# Designing a minibinder against ScpB, swap by swap

The target is ScpB from Candidatus Niyogibacteria, a subunit of the SMC-Scp complex that helps organize bacterial chromosomes.

Target sequence, possibly a single domain: MNSLTKRIEAILFIHGEPVALERLVKILGIDITEIRKAAEELDQRLIDTALTLVWKGNDLQLVTRPALSKDVEVLVKEEMSKEISRASSETLAIAAYRGPLTRAEIDYIRGVNSSYTLRNLLIRGLIERKTNPKDARTYIYQVSIDFLKFLGLAKLEELPEYAGFSDKLGQFLSDKPKEK

Starting binder, 66 residues: MEKFMEKANEKVEEAIGLDKKEQEKFLKEAKKDLLKELKKKGFSIREIAKFNLFFDALVFIFKIQQ

The predicted pose of the binder on its target:
């Protein structure tokens, strides 16, 4: 059964962060009233599962239930242990030392397109994104709260040489050629 | 841990004279060697993960400054 409920569940699962109901309308081509009904149905179906829906205004997110946080931390630790590509490692370090920042800023720092790399890091749960408060049509990226907890840090400023590296990355972003 | 950060900076300085492909190979090997030494000296998984981020950021800053 490829019901609307299952289609919403799949999108929320792969997306991994809050999704606006209006975006679901655009992706699925379904009226917002029907999407809301299906989301409520999904919430009911999740009652006896490890997952739950969280409503953040008009945004919807699929999350693990709080009672399973310790098991999720084990998985996050395993993902941290996996070897990742150099491109993904670079992006993660940039996000840790200079985040939050846009994809365009990451691309400028790296000199290459980071869309695929950011997608992989999002799927692995190592970074998270949210709507850019300065431009709602773009996202900002930062290391995930789970990654920060894995490092045992209360804040990223505790990273070695954080201020110096953050300043150098910021300088590079502000020094990009003006007209050439 | 400070000694390992100093060693990382020394490896970046040693790489200055190499072309970009040789720099990447040299620094990748240097990172592996430093991680092995950290594990041998009994540093925690968290300390090693933090060093991993530090090294990658240091190498990248080196690249953008060239």
């Amino acid at each position: 059964m490829n019901s609307l409920t299952k289609r919403i569940e799949a999108i929320l699962f792969i997306h991994g962060e809050p999704v606006a109901l209006e975006r679901l309308v655009k992706i699925l081509g379904i009226d917002i009233t029907e999407i809301r009904k299906a989301a409520e149905e999904l919430d009911q179906r999740l009652i006896d599962t490890a997952l739950t829906l969280v409503w953040k205004g008009n945004d919807l997110q699929l999350v693990t239930r709080p009672a399973l946080s310790k098991d999720v931390e084990v998985l996050v630790k395993e993902e941290m242990s996996k070897e990742i590509s150099r491109a993904s490692s670079e992006t993660l370090a940039i996000a840790a030392y200079r985040g939050p920042l846009t994809r365009a800023e990451i691309d400028y720092i790296r000199g290459v397109n980071s869309s695929y790399t950011l997608r992989n890091l999002l799927i692995r749960g190592l970074i998270e994104r949210k709507t850019n408060p300065k431009d709602a049509r773009t996202y900002i990226y930062q290391v995930s709260i789970d990654f920060l907890k894995f490092l045992g840090l209360a804040k990223l400023e505790e990273l070695p040489e954080y201020a110096g590296f953050s300043d150098k990355l910021g300088q590079f972003l502000s020094d990009k050629p003006k007209e050439k | 841990m400070e000694k390992f950060m100093e060693k990382a900076n020394e490896k970046v300085e040693e790489a200055i004279g190499l072309d970009k492909k040789e720099q990447e190979k040299f620094l990748k090997e240097a990172k592996k060697d430093l991680l092995k030494e950290l594990k041998k000296k009994g540093f925690s998984i968290r300390e090693i993960a933090k060093f991993n981020l530090f090294f990658d950021a240091l190498v990248f800053i080196f690249k953008i400054q060239q």

The site is mostly helical. It includes the target's Arg86 to Tyr97, Tyr108 and Ile109, a stretch around Phe150, and a loop at Pro160 leading to Phe165 and Phe172. The binder meets it mainly with helix 3. Every structure and outcome here is a computer prediction, not a laboratory measurement.

Each round changes the running best, initially the starting binder, and is judged against it.

## Round 1: R46Q and L58A

The binder's Arg46 hydrogen-bonds to the backbone of target Phe150 and touches Leu151 and Gly152, while its Leu58 rests on target Phe165. What happens when both are shortened?

Result: The prediction is essentially unchanged, and the starting binder stays. Gln46 keeps the hydrogen bond and Ala58 still reaches Phe165, suggesting that neither the charge nor the bulk is essential.

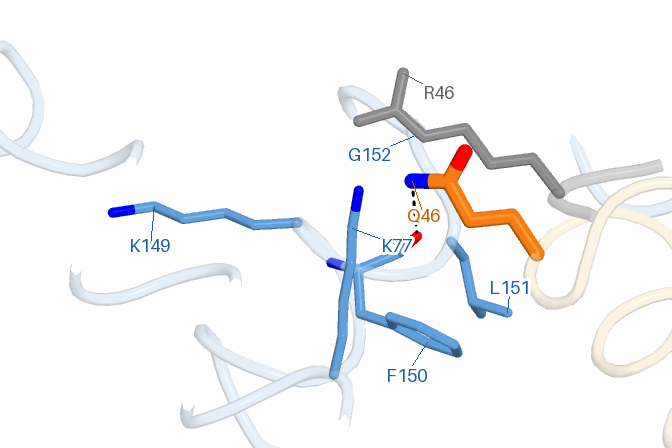
R46Q near target Lys149, Phe150 and Leu151, with the old side chain gray, the new one orange and target residues blue. Each close-up shows one of several predicted models, with close polar atoms joined by dashes; the discussion ignores those that don't recur across predictions.

## Round 2: F54L

The binder's Phe54 lies against target Pro160, Glu161 and Phe165. How does leucine, hydrophobic but not aromatic, compare?

Result: A large predicted loss, with no reliable placement of the binder. A broad, flat ring probably covers the proline and phenylalanine better than a branched chain can.

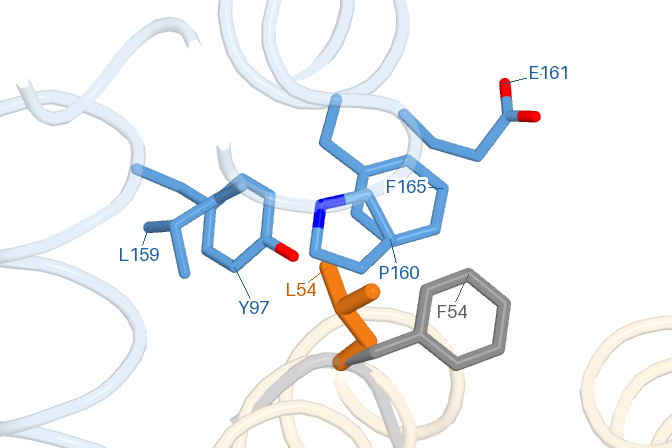
F54L laid onto the earlier design's pose, beside target Pro160, Glu161 and Phe165.

## Round 3: L53G and L58I

The binder's Leu53 sits among target Leu92, Phe147, Leu151 and Leu159, and its Leu58 touches target Phe165. What do glycine and isoleucine do here?

Result: The pair brings a large predicted loss and leaves the binding position uncertain. Glycine would empty a hydrophobic pocket and loosen the helix, making it the likelier cause, though neither swap is tested alone.

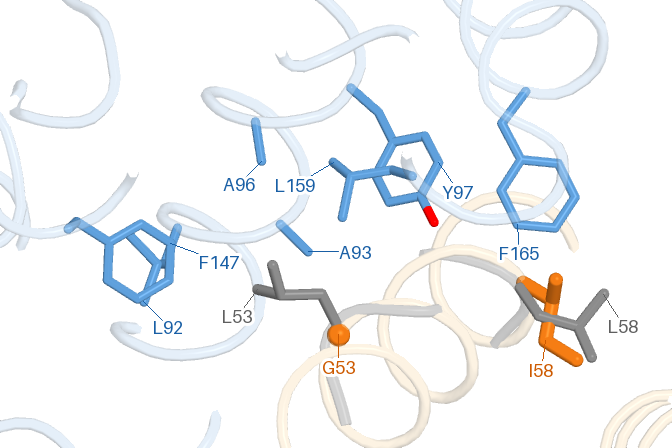
L53G and L58I laid onto the earlier design's pose, near target Leu92, Phe147, Leu159 and Phe165.

## Round 4: F54W and I64T

The binder's Phe54 covers target Pro160, Glu161 and Phe165, and its Ile64 touches target Phe172. How does a larger ring fare alongside a small polar residue?

Result: Little changes, and the pair is set aside. Trp54 still covers Pro160 and Phe165 and hydrogen-bonds to Glu161, while Thr64 still meets Phe172. This fits an aromatic preference at position 54.

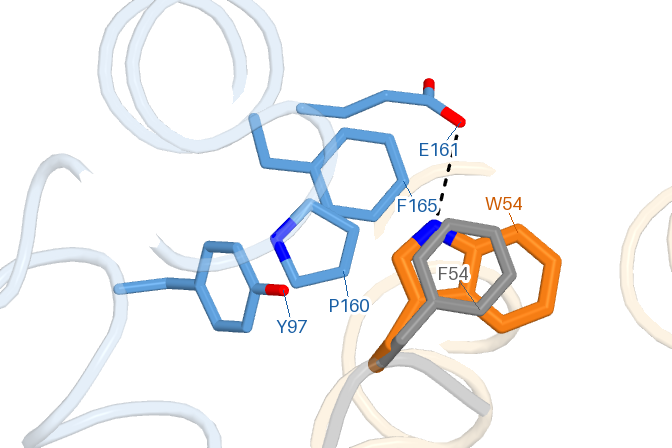
F54W beside target Pro160, Glu161 and Phe165.

## Round 5: M5I

On helix 1, the binder's Met5 leans against target Pro160. What does a branched replacement do?

Result: The prediction holds level, so methionine stays. Ile5 touches the same proline, and binder Ile45 and Arg46 add contacts with target Lys77 and Lys149, respectively. Either hydrophobic shape seems adequate.

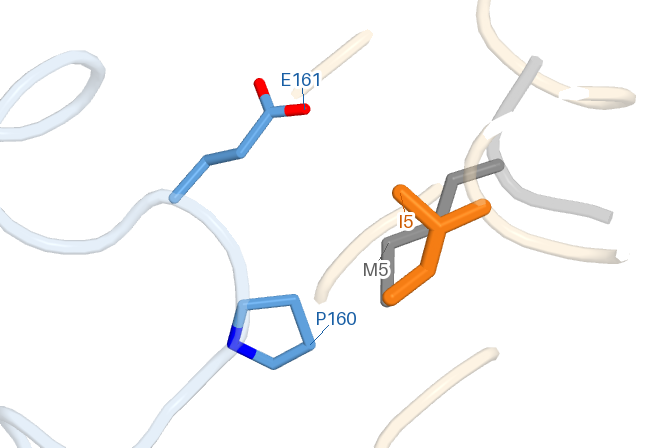
M5I next to target Pro160 and Glu161.

## Round 6: I64K

Near the end of helix 3, the binder's Ile64 contacts target Phe172. What follows from a long, positively charged side chain?

Result: A predicted gain, making I64K part of the running best. Lys64 still touches Phe172 and hydrogen-bonds to the backbone of target Ile109. Binder Phe60, Ile61 and Gln65 now meet Phe172 too. Lysine likely suits this spot because its carbon chain can lie along the ring while its amine reaches a backbone oxygen.

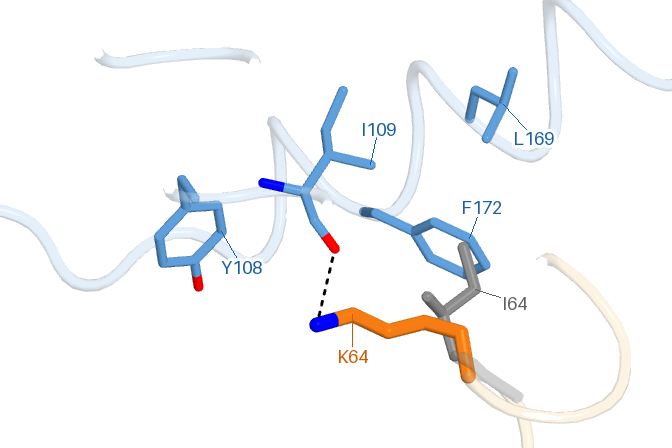
I64K among target Tyr108, Ile109 and Phe172.

## Round 7: L58E and I61L

The binder's Leu58 touches target Phe165, and its Ile61 nestles among target Phe165, Lys168, Leu169 and Phe172. What comes of adding a charge at one and moving a branch at the other?

Result: This is a large predicted loss, and no dependable arrangement emerges. Glutamate may be unwelcome beside Phe165, or leucine may fit less well than isoleucine; the pair cannot tell us which.

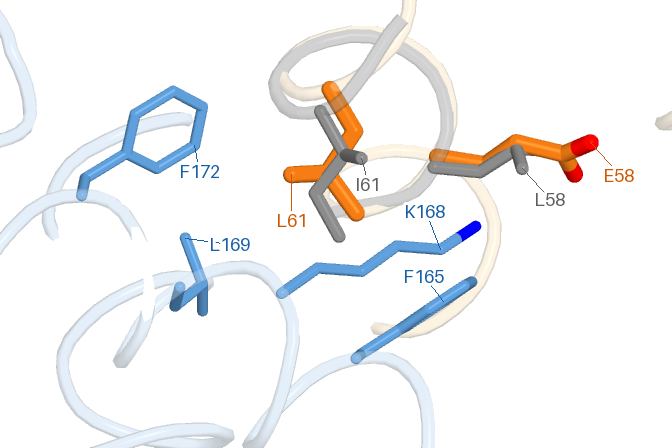
I61L and L58E near target Phe165, Lys168, Leu169 and Phe172.

## Round 8: N9H and F60T

The binder's Asn9 has no lasting target contact, whereas its Phe60 spans target Glu90, Ile94, Ile109, Arg110, Leu169 and Phe172. How do histidine and threonine change things?

Result: A large predicted gain, and both swaps join the running best. His9 lies against target Glu161 and hydrogen-bonds to it. Thr60 touches only Ile94, while binder Lys64 moves its backbone hydrogen bond from target Ile109 to Tyr108. The new polar link may help, as may relief of crowding at position 60, but the credit cannot be divided.

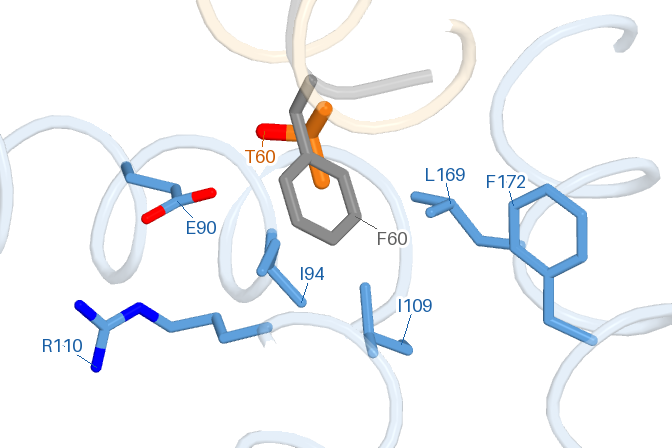
F60T near target Glu90, Ile94, Ile109 and Phe172.

## Round 9: R46K

The binder's Arg46 now hydrogen-bonds to the backbones of target Lys149 and Phe150 and touches Leu151 and Gly152. How does the other long basic residue compare?

Result: No appreciable change, so arginine remains. Lys46 rests against Phe150 and Leu151 without those hydrogen bonds, which suggests they are dispensable.

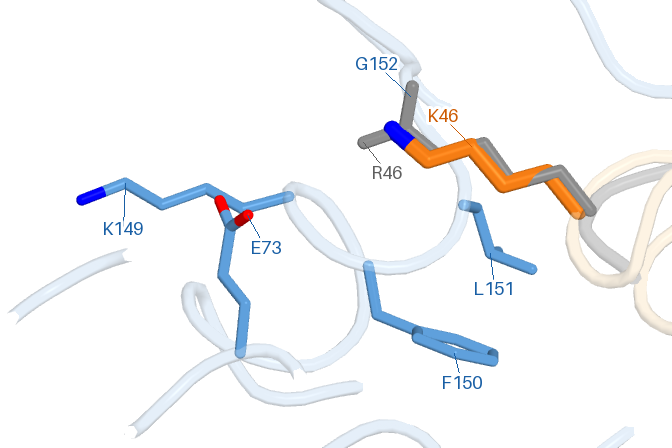
R46K beside target Lys149, Phe150 and Leu151.

## Round 10: A57F and K64M

The binder's Ala57 faces target Tyr97 and Phe165, and its Lys64 engages target Tyr108 and Phe172. What if both become large hydrophobic residues?

Result: Together they give a large predicted loss. Phe57 additionally reaches target Ala93, Ile94 and Leu169, but binder Leu53 loses target Leu151. Met64 touches target Ile109, Leu169 and Phe172 without a hydrogen bond. Crowding at 57, the missing amine at 64, or both could be responsible.

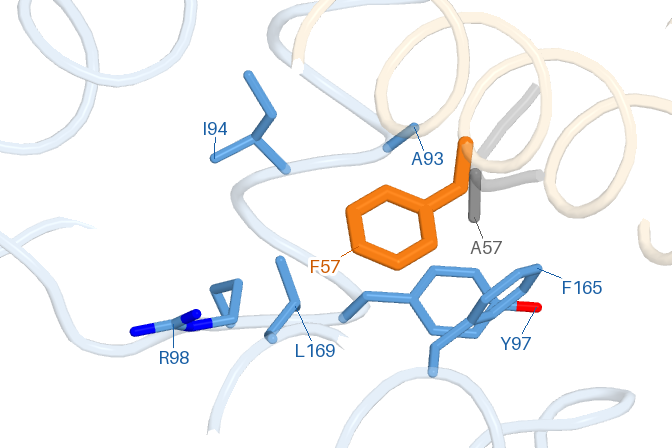
A57F among target Ala93, Ile94, Tyr97 and Phe165.

## Round 11: N52E

The binder's Asn52 only grazes target Ser89. Does a negative charge here make a difference?

Result: It does, as a predicted loss. Glu52 is just as marginally in touch with Ser89, so the contacts do not explain the outcome.

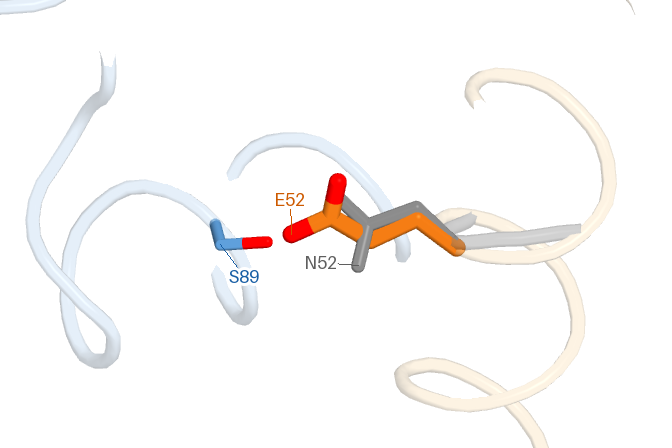
N52E near target Ser89.

## Round 12: K28T

On helix 2, the binder's Lys28 lies alongside target Arg86. What does a short, neutral side chain do?

Result: The design fares about the same, and lysine stays. Thr28 scarcely reaches Arg86, so this contact probably contributes little.

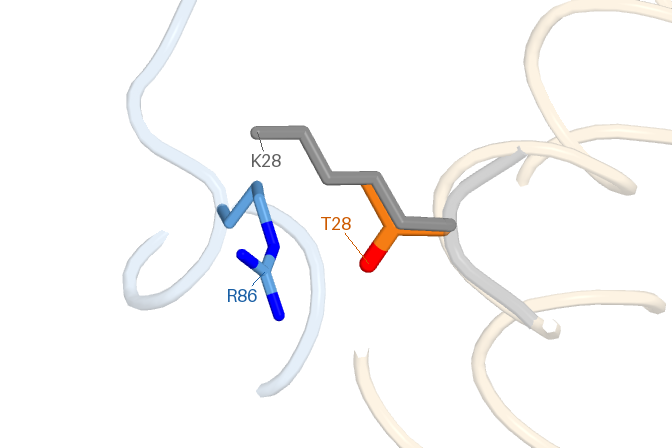
K28T near target Arg86.

## Round 13: E24D and K28T

The binder's Glu24 forms a salt bridge with target Arg86, which its Lys28 also touches. What happens when both get shorter?

Result: Neither gain nor loss is predicted, and the pair is not kept. Asp24 preserves the salt bridge while Thr28 only brushes Arg86. Either acid apparently serves.

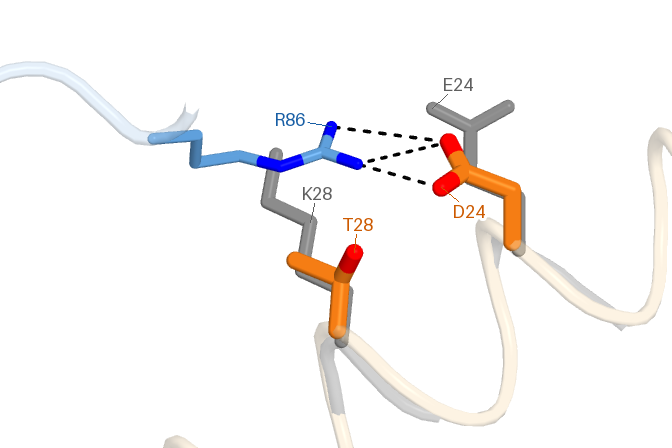
E24D and K28T around target Arg86.

## Round 14: E24D and N52E

The binder's Glu24 pairs with target Arg86, and its Asn52 skims target Ser89. How do aspartate and glutamate work in combination?

Result: The combination is a predicted loss. Asp24 now has no stable target contact, and Glu52 remains at the fringe of Ser89. Since N52E also loses alone, it is the likelier cause.

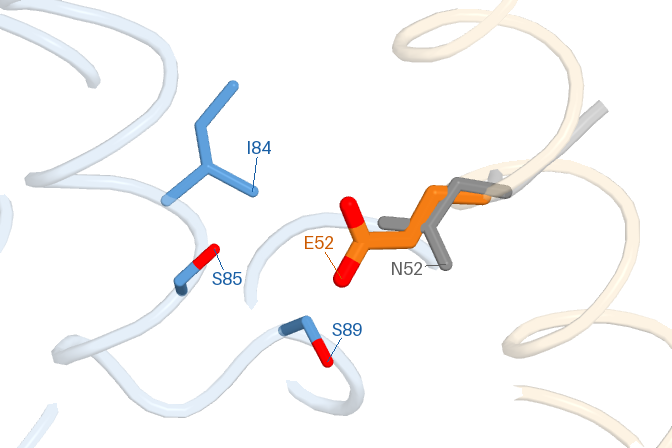
N52E near target Ile84, Ser85 and Ser89.

## Round 15: R46L

The binder's Arg46 reaches the target from Lys149 to Gly152, hydrogen-bonding to the backbone. What does a purely hydrophobic residue make of this spot?

Result: A large predicted loss follows. Leu46 touches only Leu151, and binder Ile45, Lys50 and Leu53 lose target Phe150, Leu159 and Ala96, respectively. Given that glutamine and lysine are tolerated, the position seems to need a flexible, polar-tipped chain more than any particular bond.

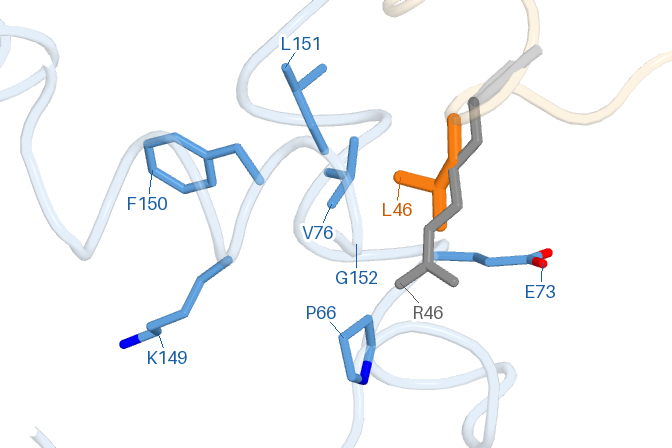
R46L beside target Lys149, Phe150, Leu151 and Gly152.

## Round 16: A57P

The binder's Ala57 sits within helix 3, against target Tyr97 and Phe165. How does proline behave there?

Result: The predicted loss is large. Pro57 keeps both contacts and adds target Ala93, but binder Ile45, Lys50 and Leu53 each lose contacts. Proline lacks the backbone hydrogen a helix uses, so it probably distorts this one.

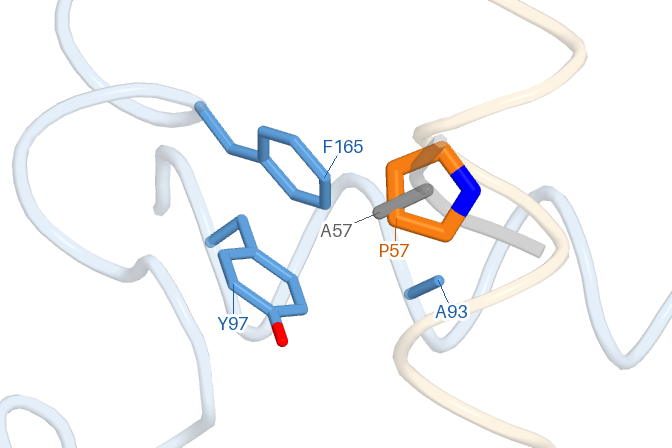
A57P among target Ala93, Tyr97 and Phe165.

## Round 17: D56F

The binder's Asp56 hydrogen-bonds to target Ser89. What happens when an aromatic ring replaces the acid?

Result: The outcome is roughly even, so aspartate stays. Phe56 lies against Ser89 and target Arg86, while contacts along helix 3 reshuffle. The ring's added surface may offset the lost hydrogen bond.

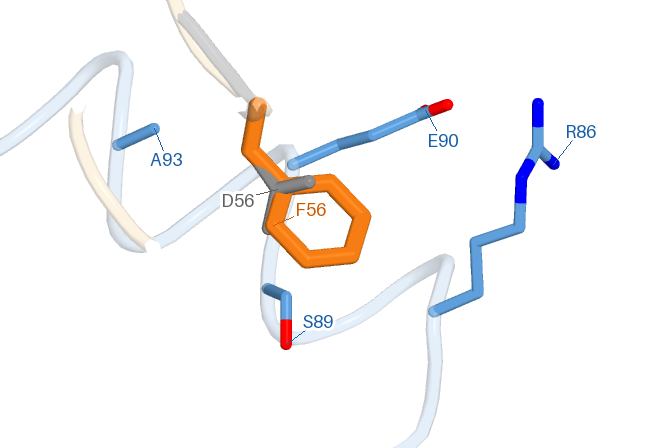
D56F near target Arg86, Ser89 and Glu90.

## Round 18: I61D and K64R

The binder's Ile61 contacts target Phe165, Lys168, Leu169 and Phe172, and its Lys64 hydrogen-bonds to the backbone of target Tyr108. How do aspartate and arginine fare?

Result: A large predicted loss. Asp61 forms a salt bridge with Lys168 but gives up Leu169 and Phe172, while Arg64 keeps only Phe172. A charge in this hydrophobic patch is plausibly costly, though arginine may share the blame.

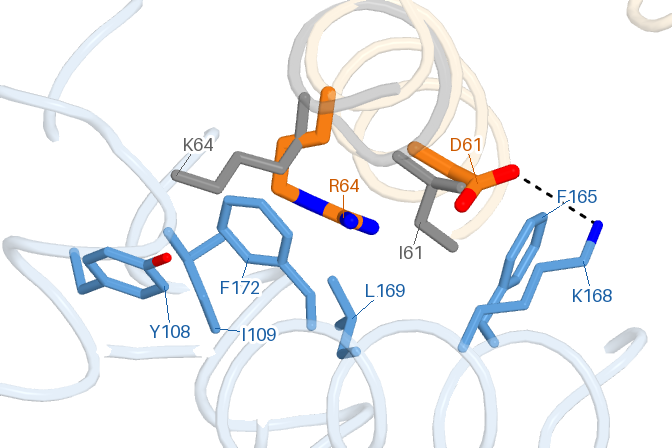
I61D and K64R near target Tyr108, Phe165, Lys168 and Phe172.

## What this target wants

The best design comes from round 8 and carries N9H, F60T and I64K. It is a large predicted gain over the start, with a confidently modelled interface.

Final sequence: MEKFMEKAHEKVEEAIGLDKKEQEKFLKEAKKDLLKELKKKGFSIREIAKFNLFFDALVTIFKKQQ

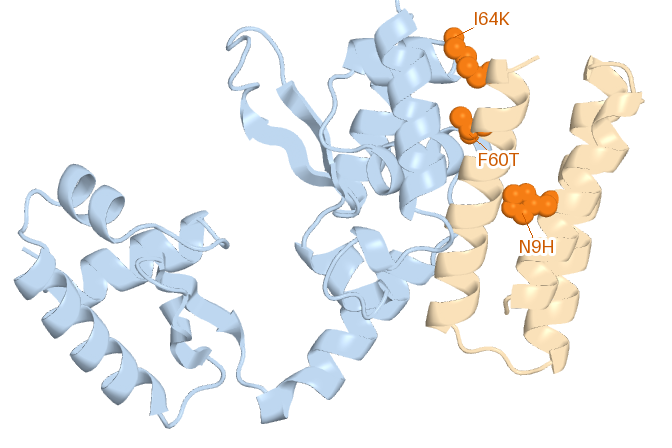
The final complex, with the target pale blue, the binder pale orange and side chains that differ from the start as orange spheres.

The predictions favor an unbroken helix 3 with a hydrophobic face: Leu53 in the target's pocket by Leu92 and Phe147, an aromatic residue at 54 over target Pro160, little Ala57 against target Tyr97, and Ile61 between target Phe165 and Phe172. The evidence for binder positions 53 and 61 comes only from paired swaps.

Around that core, they favor a flexible polar residue at binder position 46, Lys64 reaching the target backbone near Tyr108, and His9 at target Glu161 together with Thr60 at target Ile94. Binder positions 5, 28 and 56 accept the alternatives tried.

They disfavor leucine at binder positions 46 and 54, proline at 57 and glutamate at 52. Glycine at 53, bulk at 57 and acids at 58 or 61 are also suspect, though each appears only alongside another swap.